Q: What is the target, and where does the binder sit?

A: It is a bacterial MIP18 family-like domain-containing protein, possibly just one domain of it. A nanobody is modelled against its strands and neighbouring loops, where nonpolar surface lies among charged side chains. All structures and effects on binding here are computed predictions, with no experimental measurement behind them.

Q: The target sequence is: MSDANTPMEGTPLIQPSTTDHPLYDNVVEACRSVYDPEIPVNIQDLGLIYTIKINDENEVKVLMSLTAPGCPVAGEMPGWVADAIEPLAGVKTVDVELVWEPQWGMDMMSDEARLELGFM

The starting nanobody is: QVQLAETGGGLVQPGGARTLSCAASESIRGALYLGWYRQAPGKPRELVAEISISGRTKYGDSLKGRFTISRDNAANTVNLQMNNLAPEDTALYYCNAILPARYGSEEYWGQGTQVTVSS

In silico complex, binder last:
Amino acid sequence: MSDANTPMEGTPLIQPSTTDHPLYDNVVEACRSVYDPEIPVNIQDLGLIYTIKINDENEVKVLMSLTAPGCPVAGEMPGWVADAIEPLAGVKTVDVELVWEPQWGMDMMSDEARLELGFM
Amino acid sequence: QVQLAETGGGLVQPGGARTLSCAASESIRGALYLGWYRQAPGKPRELVAEISISGRTKYGDSLKGRFTISRDNAANTVNLQMNNLAPEDTALYYCNAILPARYGSEEYWGQGTQVTVSS
């Protein structure tokens, strides 16, 4: 994807963090396989994956949040994300950290998710 | 657009100490990761120290507890305290920040500051 020099109206103003790492797209896609238990959207499109870092040794770090602090699966969801990423060919390790800042909000969702949920 | 500016480099004698500082043009309060990397001539860039938004730190394997990263939200800086410097610490040191965006995050790098440890 380029490469649009100017973001379009109704899309995120700044694209998600991108890396040249060969595993990056596969890791993002793995995150798309994980769903929020209450909102029927994958957590990548919900904007719950705040950043993905992959080093030259193929060690993956993910910072993520949840839609609410009282989520009953808060202790389990980082494990679900790790379980989705670990089997990818080339991935050496996965560390998924749950963070509460910045606080997640609906404005963090992708345009696809907003459209799917009827907000647009 | 966030700009990062490193200061504090220069010439130092073996065994000496030095603090590097990185000033950001916008608030670093919400930074997901702040870090310091270094690159010596002919070598790949390597992690020196990073601190996540939750305060978890990681240091490069070769530093042996001599370096400490800290963030100073009031001064809007991320600092690297370097102790017991040796010639192998000679490198160009870069500040790095990963900040939240409307969707995902953005990564920013400084221009670097040179630290030279005379042998």
């Amino acid at each position: 994807m380029s490469d649009a020099n100017t973001p379009m109206e109704g899309t995120p103003l700044i694209q998600p963090s991108t890396t040249d790492h060969p595993l990056y797209d596969n890791v993002v896609e793995a995150c798309r396989s994980v769903y929020d238990p209450e909102i029927p959207v994958n957590i990548q499109d919900l904007g719950l994956i705040y950043t993905i870092k992959i080093n030259d040794e193929n060690e993956v770090k993910v910072l993520m949040s949840l839609t609410a602090p009282g989520c009953p699966v808060a202790g389990e969801m980082p494990g679900w994300v790790a379980d989705a990423i670990e089997p990818l060919a080339g991935v050496k390790t996965v560390d998924v950290e749950l963070v509460w800042e910045p606080q997640w909000g609906m404005d963090m969702m992708s345009d696809e998710a907003r459209l799917e949920l009827g907000f647009m | 657009q966030v700009q990062l500016a490193e200061t504090g480099g220069g010439l130092v004698q073996p065994g000496g100490a030095r603090t590097l500082s990185c000033a950001a043009s916008e608030s670093i309060r919400g930074a997901l990761y702040l870090g310091w990397y270094r690159q010596a001539p002919g070598k790949p860039r390597e992690l020196v120290a990073e601190i996540s938004i939750s305060g978890r730190t990681k240091y490069g394997d070769s530093l042996k507890g001599r370096f400490t990263i800290s963030r100073d939200n009031a001064a809007n800086t991320v600092n690297l305290q370097m102790n017991n410097l040796a010639p192998e610490d000679t490198a160009l040191y870069y500040c790095n920040a990963i900040l939240p965006a409307r969707y995902g995050s953005e990564e920013y790098w400084g221009q670097g500051t040179q630290v030279t440890v005379s042998s």

What does the first swap, L32Q, do?

A: The binder's Leu32, in CDR1, rests against target Tyr50, Thr51 and Leu63. The swap is predicted to be severely damaging. No reliable bound arrangement emerges, probably because a polar amide suits this largely nonpolar patch poorly. The starting design remains the running best.

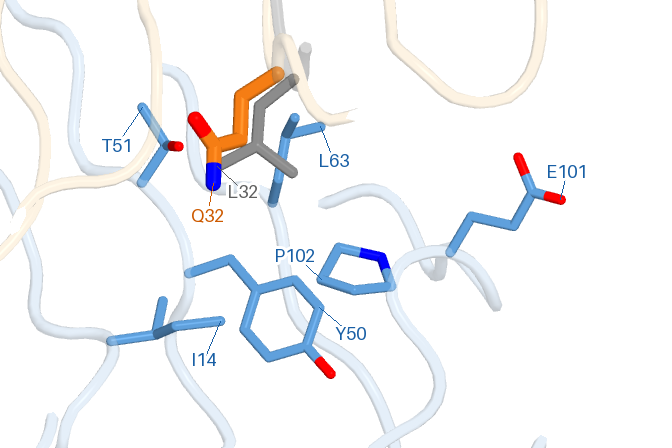
L32Q is shown with the old side chain gray, the new one orange and target residues blue, including Tyr50, Thr51 and Leu63. In every panel, a dashed line is a polar contact in that particular model; the text counts only contacts that most of the models share.

Q: What about I53L/P100A/Y103N?

A: The binder's Ile53, in CDR2, lies against target Val99 and Glu101. In CDR3, its Pro100 meets target Pro102, while its Tyr103 hydrogen-bonds to target Gln44 and touches target Gly47 and Ser110. The variant is a far poorer predicted binder. It cannot be placed with confidence, and any of the three swaps could be responsible.

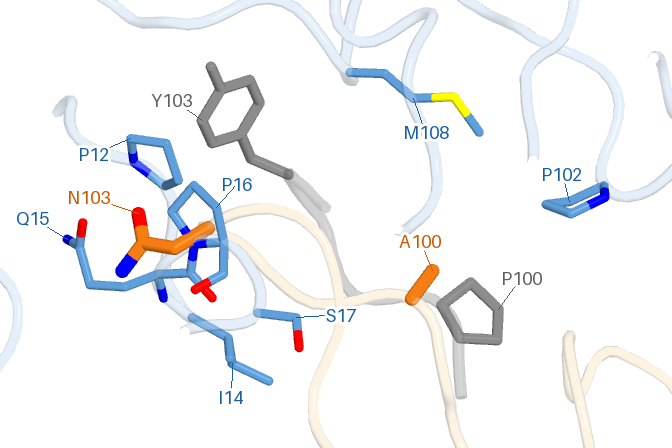
Y103N and P100A are overlaid on the earlier pose, near target Gln15, Pro102 and Met108.

Q: How does R29S/Y33I/S52T fare?

A: In the binder's CDR1, Arg29 has no lasting contact, while Tyr33 leans on target Thr51, Lys53 and Leu63. Its Ser52, in CDR2, grazes target Glu97. The combination is predicted to be advantageous and becomes the running best.

The nanobody shifts, with its Ile33 against target Lys61 and Leu63, and its Thr52 both hydrogen-bonding to and pressing against target Glu97. Target Lys61 loses its salt bridge with binder Glu50 and now lies near the similarly charged binder Arg56. The branched side chains may fit snugly enough to outweigh those costs, but no single swap can take the credit.

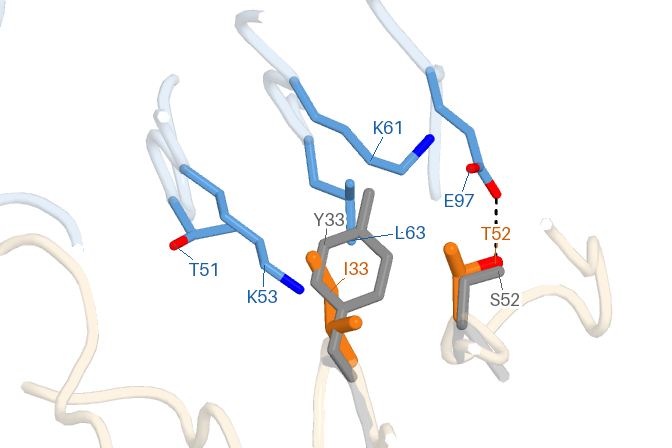
Y33I and S52T appear with target Thr51, Lys53, Lys61, Leu63 and Glu97.

Q: With those three carried forward, what does S54W do?

A: The binder's Ser54, in CDR2, hydrogen-bonds to target Glu97. Tryptophan here makes a much poorer predicted binder, with no dependable pose. The hydroxyl is gone, and the large ring probably lacks room.

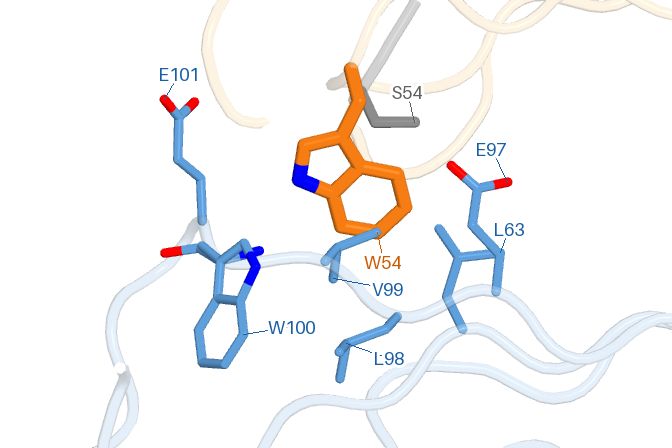
S54W is overlaid on the earlier pose, beside target Glu97, Val99 and Trp100.

Q: And G104S?

A: The binder's Gly104, in CDR3, has no regular partner on the target. Serine is predicted to be tolerated, leaving things about level, and is not kept. It brushes target Tyr50, and binder Glu50 now touches target Lys61. These contacts apparently add little.

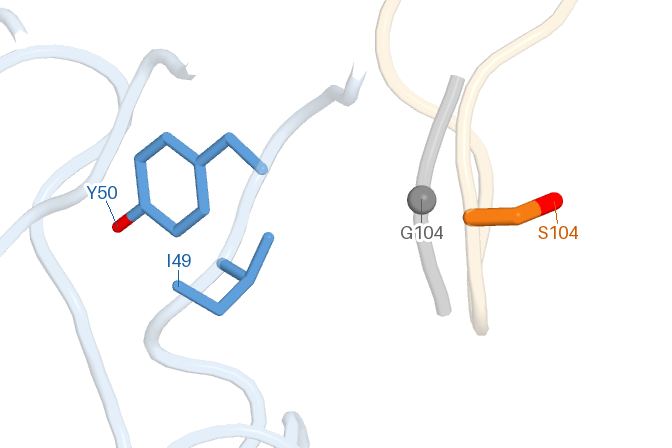
G104S is shown beside target Ile49 and Tyr50.

Q: What happens with L32V?

A: In the running best, the binder's Leu32 sits against target Tyr50 and Thr51. Valine is predicted to be highly damaging, and no trustworthy pose results. It is nonpolar but shorter and branches nearer the backbone, so this and the glutamine result suggest that shape matters along with hydrophobicity.

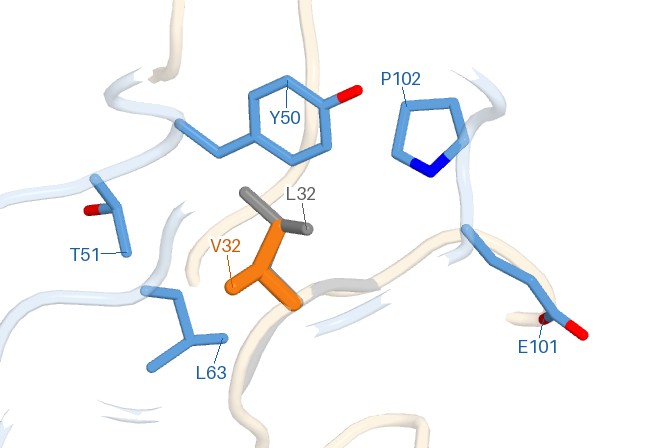
L32V is overlaid on the earlier pose, near target Tyr50, Thr51 and Leu63.

Q: What does I53L do alone?

A: The binder's Ile53 still contacts target Val99 and Glu101. The result is a far poorer predicted binder whose placement is uncertain. Leucine differs only in where it branches, which suggests a fit that depends closely on shape. This swap might account for the second round's result, though that does not clear its companions there.

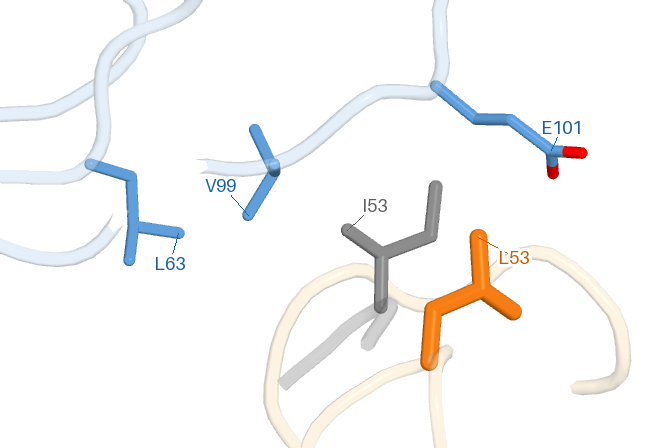
I53L appears with target Leu63, Val99 and Glu101.

Q: How about S54Y?

A: This replaces the binder serine that hydrogen-bonds to target Glu97. It is predicted to be very damaging, leaving no convincing complex. Tyrosine has a hydroxyl too, but holds it much farther out, and bulk is the likely problem, as with tryptophan.

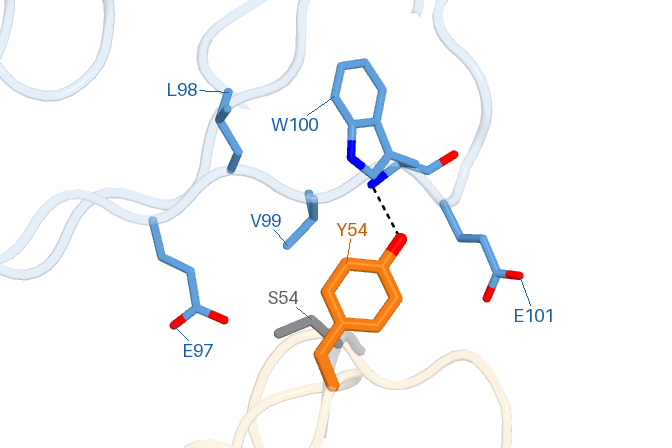
S54Y is shown near target Glu97, Val99 and Trp100.

Q: What comes of I33F/E50D/S105K?

A: Binder Ile33 touches target Lys61 and Leu63. Binder Glu50, in CDR2, forms a salt bridge with target Lys53, and binder Ser105, in CDR3, hydrogen-bonds to target Thr51. Together the swaps give a much poorer predicted binder, without a reliable pose. Phenylalanine may crowd the interface, aspartate may fall short of its partner, or lysine may be repelled by target Lys53. This round cannot separate those possibilities.

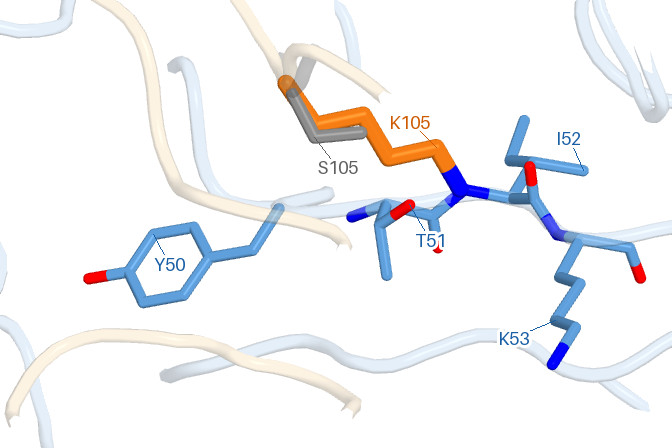
S105K is overlaid on the earlier pose, beside target Tyr50, Thr51 and Lys53.

Q: And I33G?

A: The binder's Ile33 lies against target Leu63 and Lys61. Removing its side chain is predicted to be severely damaging. The nanobody has no settled placement, plausibly because glycine leaves a gap over the target's leucine and loosens the binder's backbone.

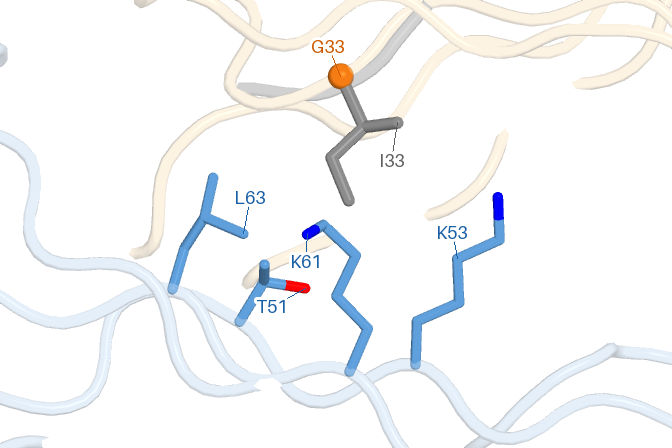
I33G is overlaid on the earlier pose, near target Lys61 and Leu63.

Q: What does I53R do?

A: Binder Ile53 rests on target Val99 and Glu101. With arginine, the design is a far poorer predicted binder and lacks a credible pose. Arginine could in principle pair with the target's glutamate, but compact nonpolar contact seems to matter more here.

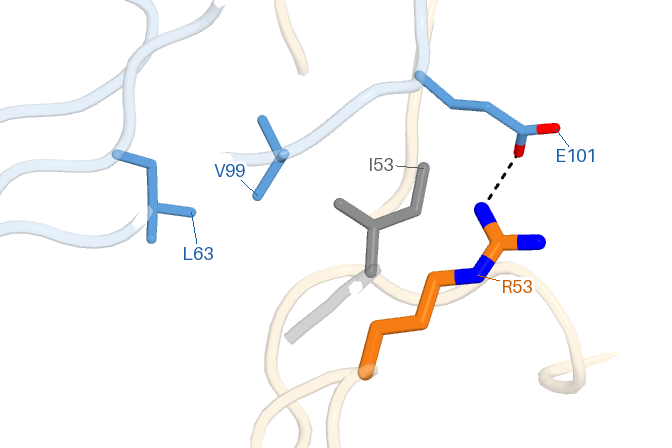
I53R appears with target Leu63, Val99 and Glu101.

Q: How does I53H/R56E/G104I turn out?

A: Besides binder Ile53, with those same contacts, this changes the binder's unengaged Gly104 and its CDR2 residue Arg56, which forms salt bridges with target Asp95 and Glu97 near target Lys61. The set is predicted to be strongly damaging, and no clear pose emerges. A glutamate facing two target acids is probably repelled, though losing the isoleucine could be enough by itself.

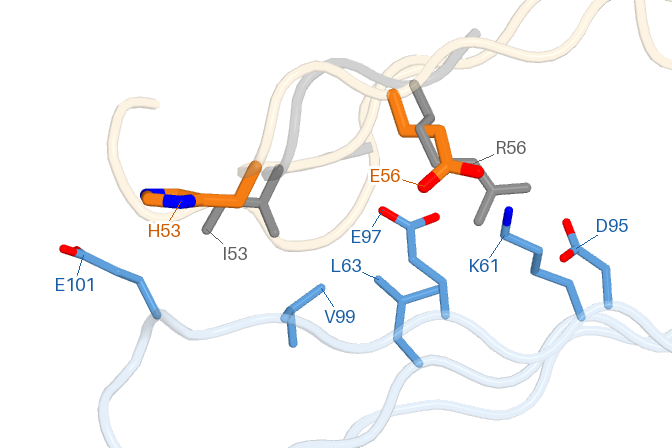
R56E and I53H are shown with target Asp95, Glu97, Val99 and Glu101.

Q: What about T52M/S54Y/G104L?

A: The binder's Thr52 and Ser54 both hydrogen-bond to target Glu97, while its Gly104 has no persistent contact. This is a much poorer predicted binder, with no dependable placement. Losing both small hydroxyl side chains is a plausible cause, but S54Y alone already fares badly, so the effects of the other swaps are unknown.

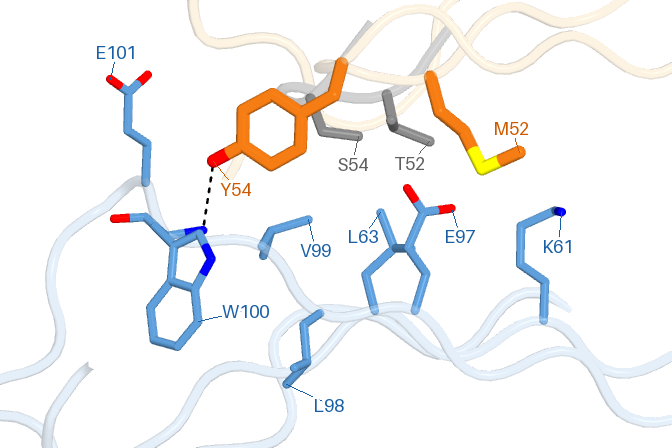
S54Y and T52M appear near target Leu63, Glu97 and Val99.

Q: What happens with G30L?

A: The binder's Gly30, in CDR1, makes no consistent contact. Leucine is predicted to be advantageous and joins the running best. It settles against target Pro102, probably adding nonpolar contact where glycine has no side chain to offer.

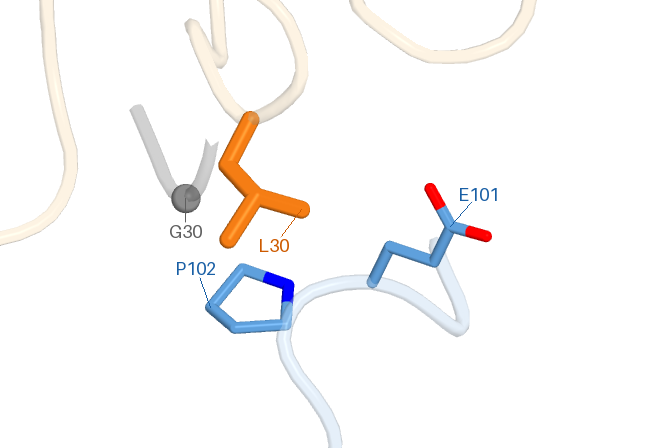
G30L is shown beside target Glu101 and Pro102.

Q: On that design, what does I33V/R56Q/R102K do?

A: Binder Ile33 meets target Lys61 and Leu63, binder Arg56 pairs with target Asp95 and Glu97, and binder Arg102, in CDR3, skims target Met108. The combination is predicted to be very damaging.

Binder Val33 only grazes target Lys53 and Leu63. Binder Gln56 hydrogen-bonds to target Lys61 and touches target Glu97, but the salt bridges are gone. The binder's Lys102 finds no steady partner, while its Thr52 gains contact with target Leu63. Lost charge pairing and looser packing could both contribute.

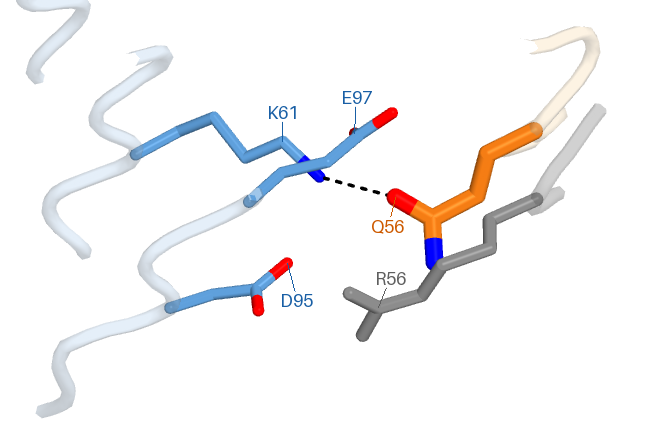
R56Q appears with target Lys61, Asp95 and Glu97.

Q: And L32M/I53R/E106V?

A: Binder Leu32 contacts target Tyr50, Thr51 and Leu63, and binder Ile53 contacts target Val99 and Glu101. Binder Glu106, in CDR3, has no stable contact. The outcome is a far poorer predicted binder that cannot be reliably positioned. I53R may suffice to explain it, so little can be said about the methionine or valine.

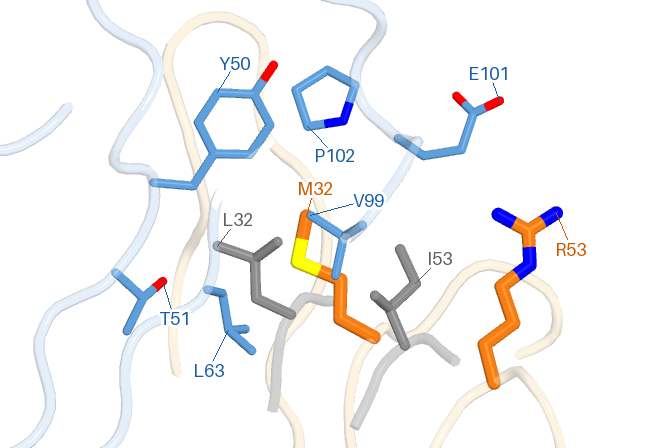
L32M and I53R are shown with target Tyr50, Leu63, Val99 and Glu101.

Q: How does L30G/I33V/T52S fare?

A: Binder Leu30 touches target Pro102, binder Ile33 touches target Lys61 and Leu63, and binder Thr52 nestles against target Glu97 with a hydrogen bond. Trimming all three is predicted to be highly damaging.

The pose moves, and binder Gly30 has no lasting contact. Binder Val33 keeps only target Leu63, binder Ser52 keeps only the hydrogen bond, and binder Leu32 loses target Thr51. Thinner packing overall is the likely reason, though no swap's share is isolated.

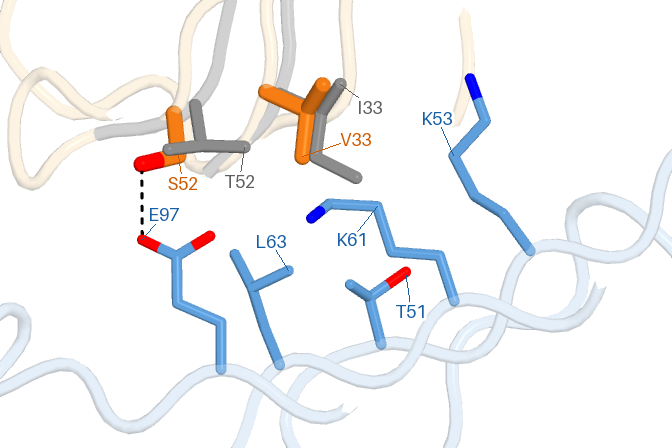
I33V and T52S appear with target Thr51, Lys61, Leu63 and Glu97.

Q: Which design is best overall?

A: The one carrying R29S/G30L/Y33I/S52T, a far better predicted binder than the start, with a confidently modelled interface.

Its sequence is: QVQLAETGGGLVQPGGARTLSCAASESISLALILGWYRQAPGKPRELVAEITISGRTKYGDSLKGRFTISRDNAANTVNLQMNNLAPEDTALYYCNAILPARYGSEEYWGQGTQVTVSS

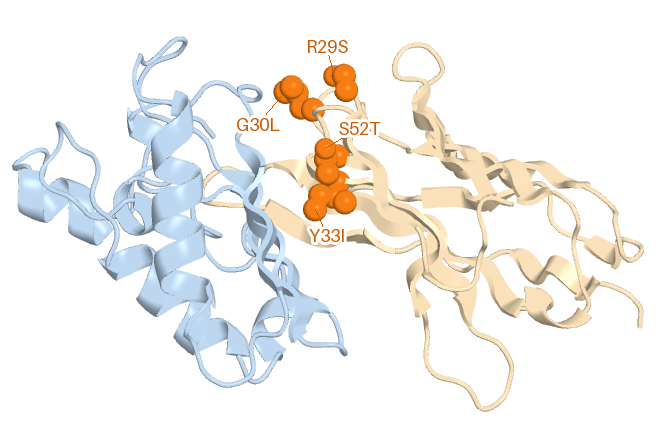
The whole final complex shows the target in pale blue and the binder in pale orange, with side chains that differ from the start as orange spheres.

Q: What does this target want from a binder?

A: The predictions favor closely fitted nonpolar side chains: binder Leu30 on target Pro102, binder Leu32 on target Tyr50, Thr51 and Leu63, binder Ile33 on target Lys61 and Leu63, and binder Ile53 on target Val99 and Glu101.

They also favor small hydroxyl residues, binder Thr52 and Ser54, around target Glu97, and the positive binder Arg56 facing target Asp95 and Glu97. The evidence for binder positions 52 and 56 comes only from combined swaps, as it does for binder Glu50 with target Lys53, binder Pro100 with target Pro102 and binder Ser105 with target Thr51. The binder's Tyr37, Lys58 and Glu107 make polar contacts with target Lys53, Glu59 and Ser17 respectively, but no round tests them.

In the binder, the predictions argue against shortening Leu32 or making it polar, stripping the side chain from position 33, putting large rings at 54, and replacing Ile53, even with something as similar as leucine.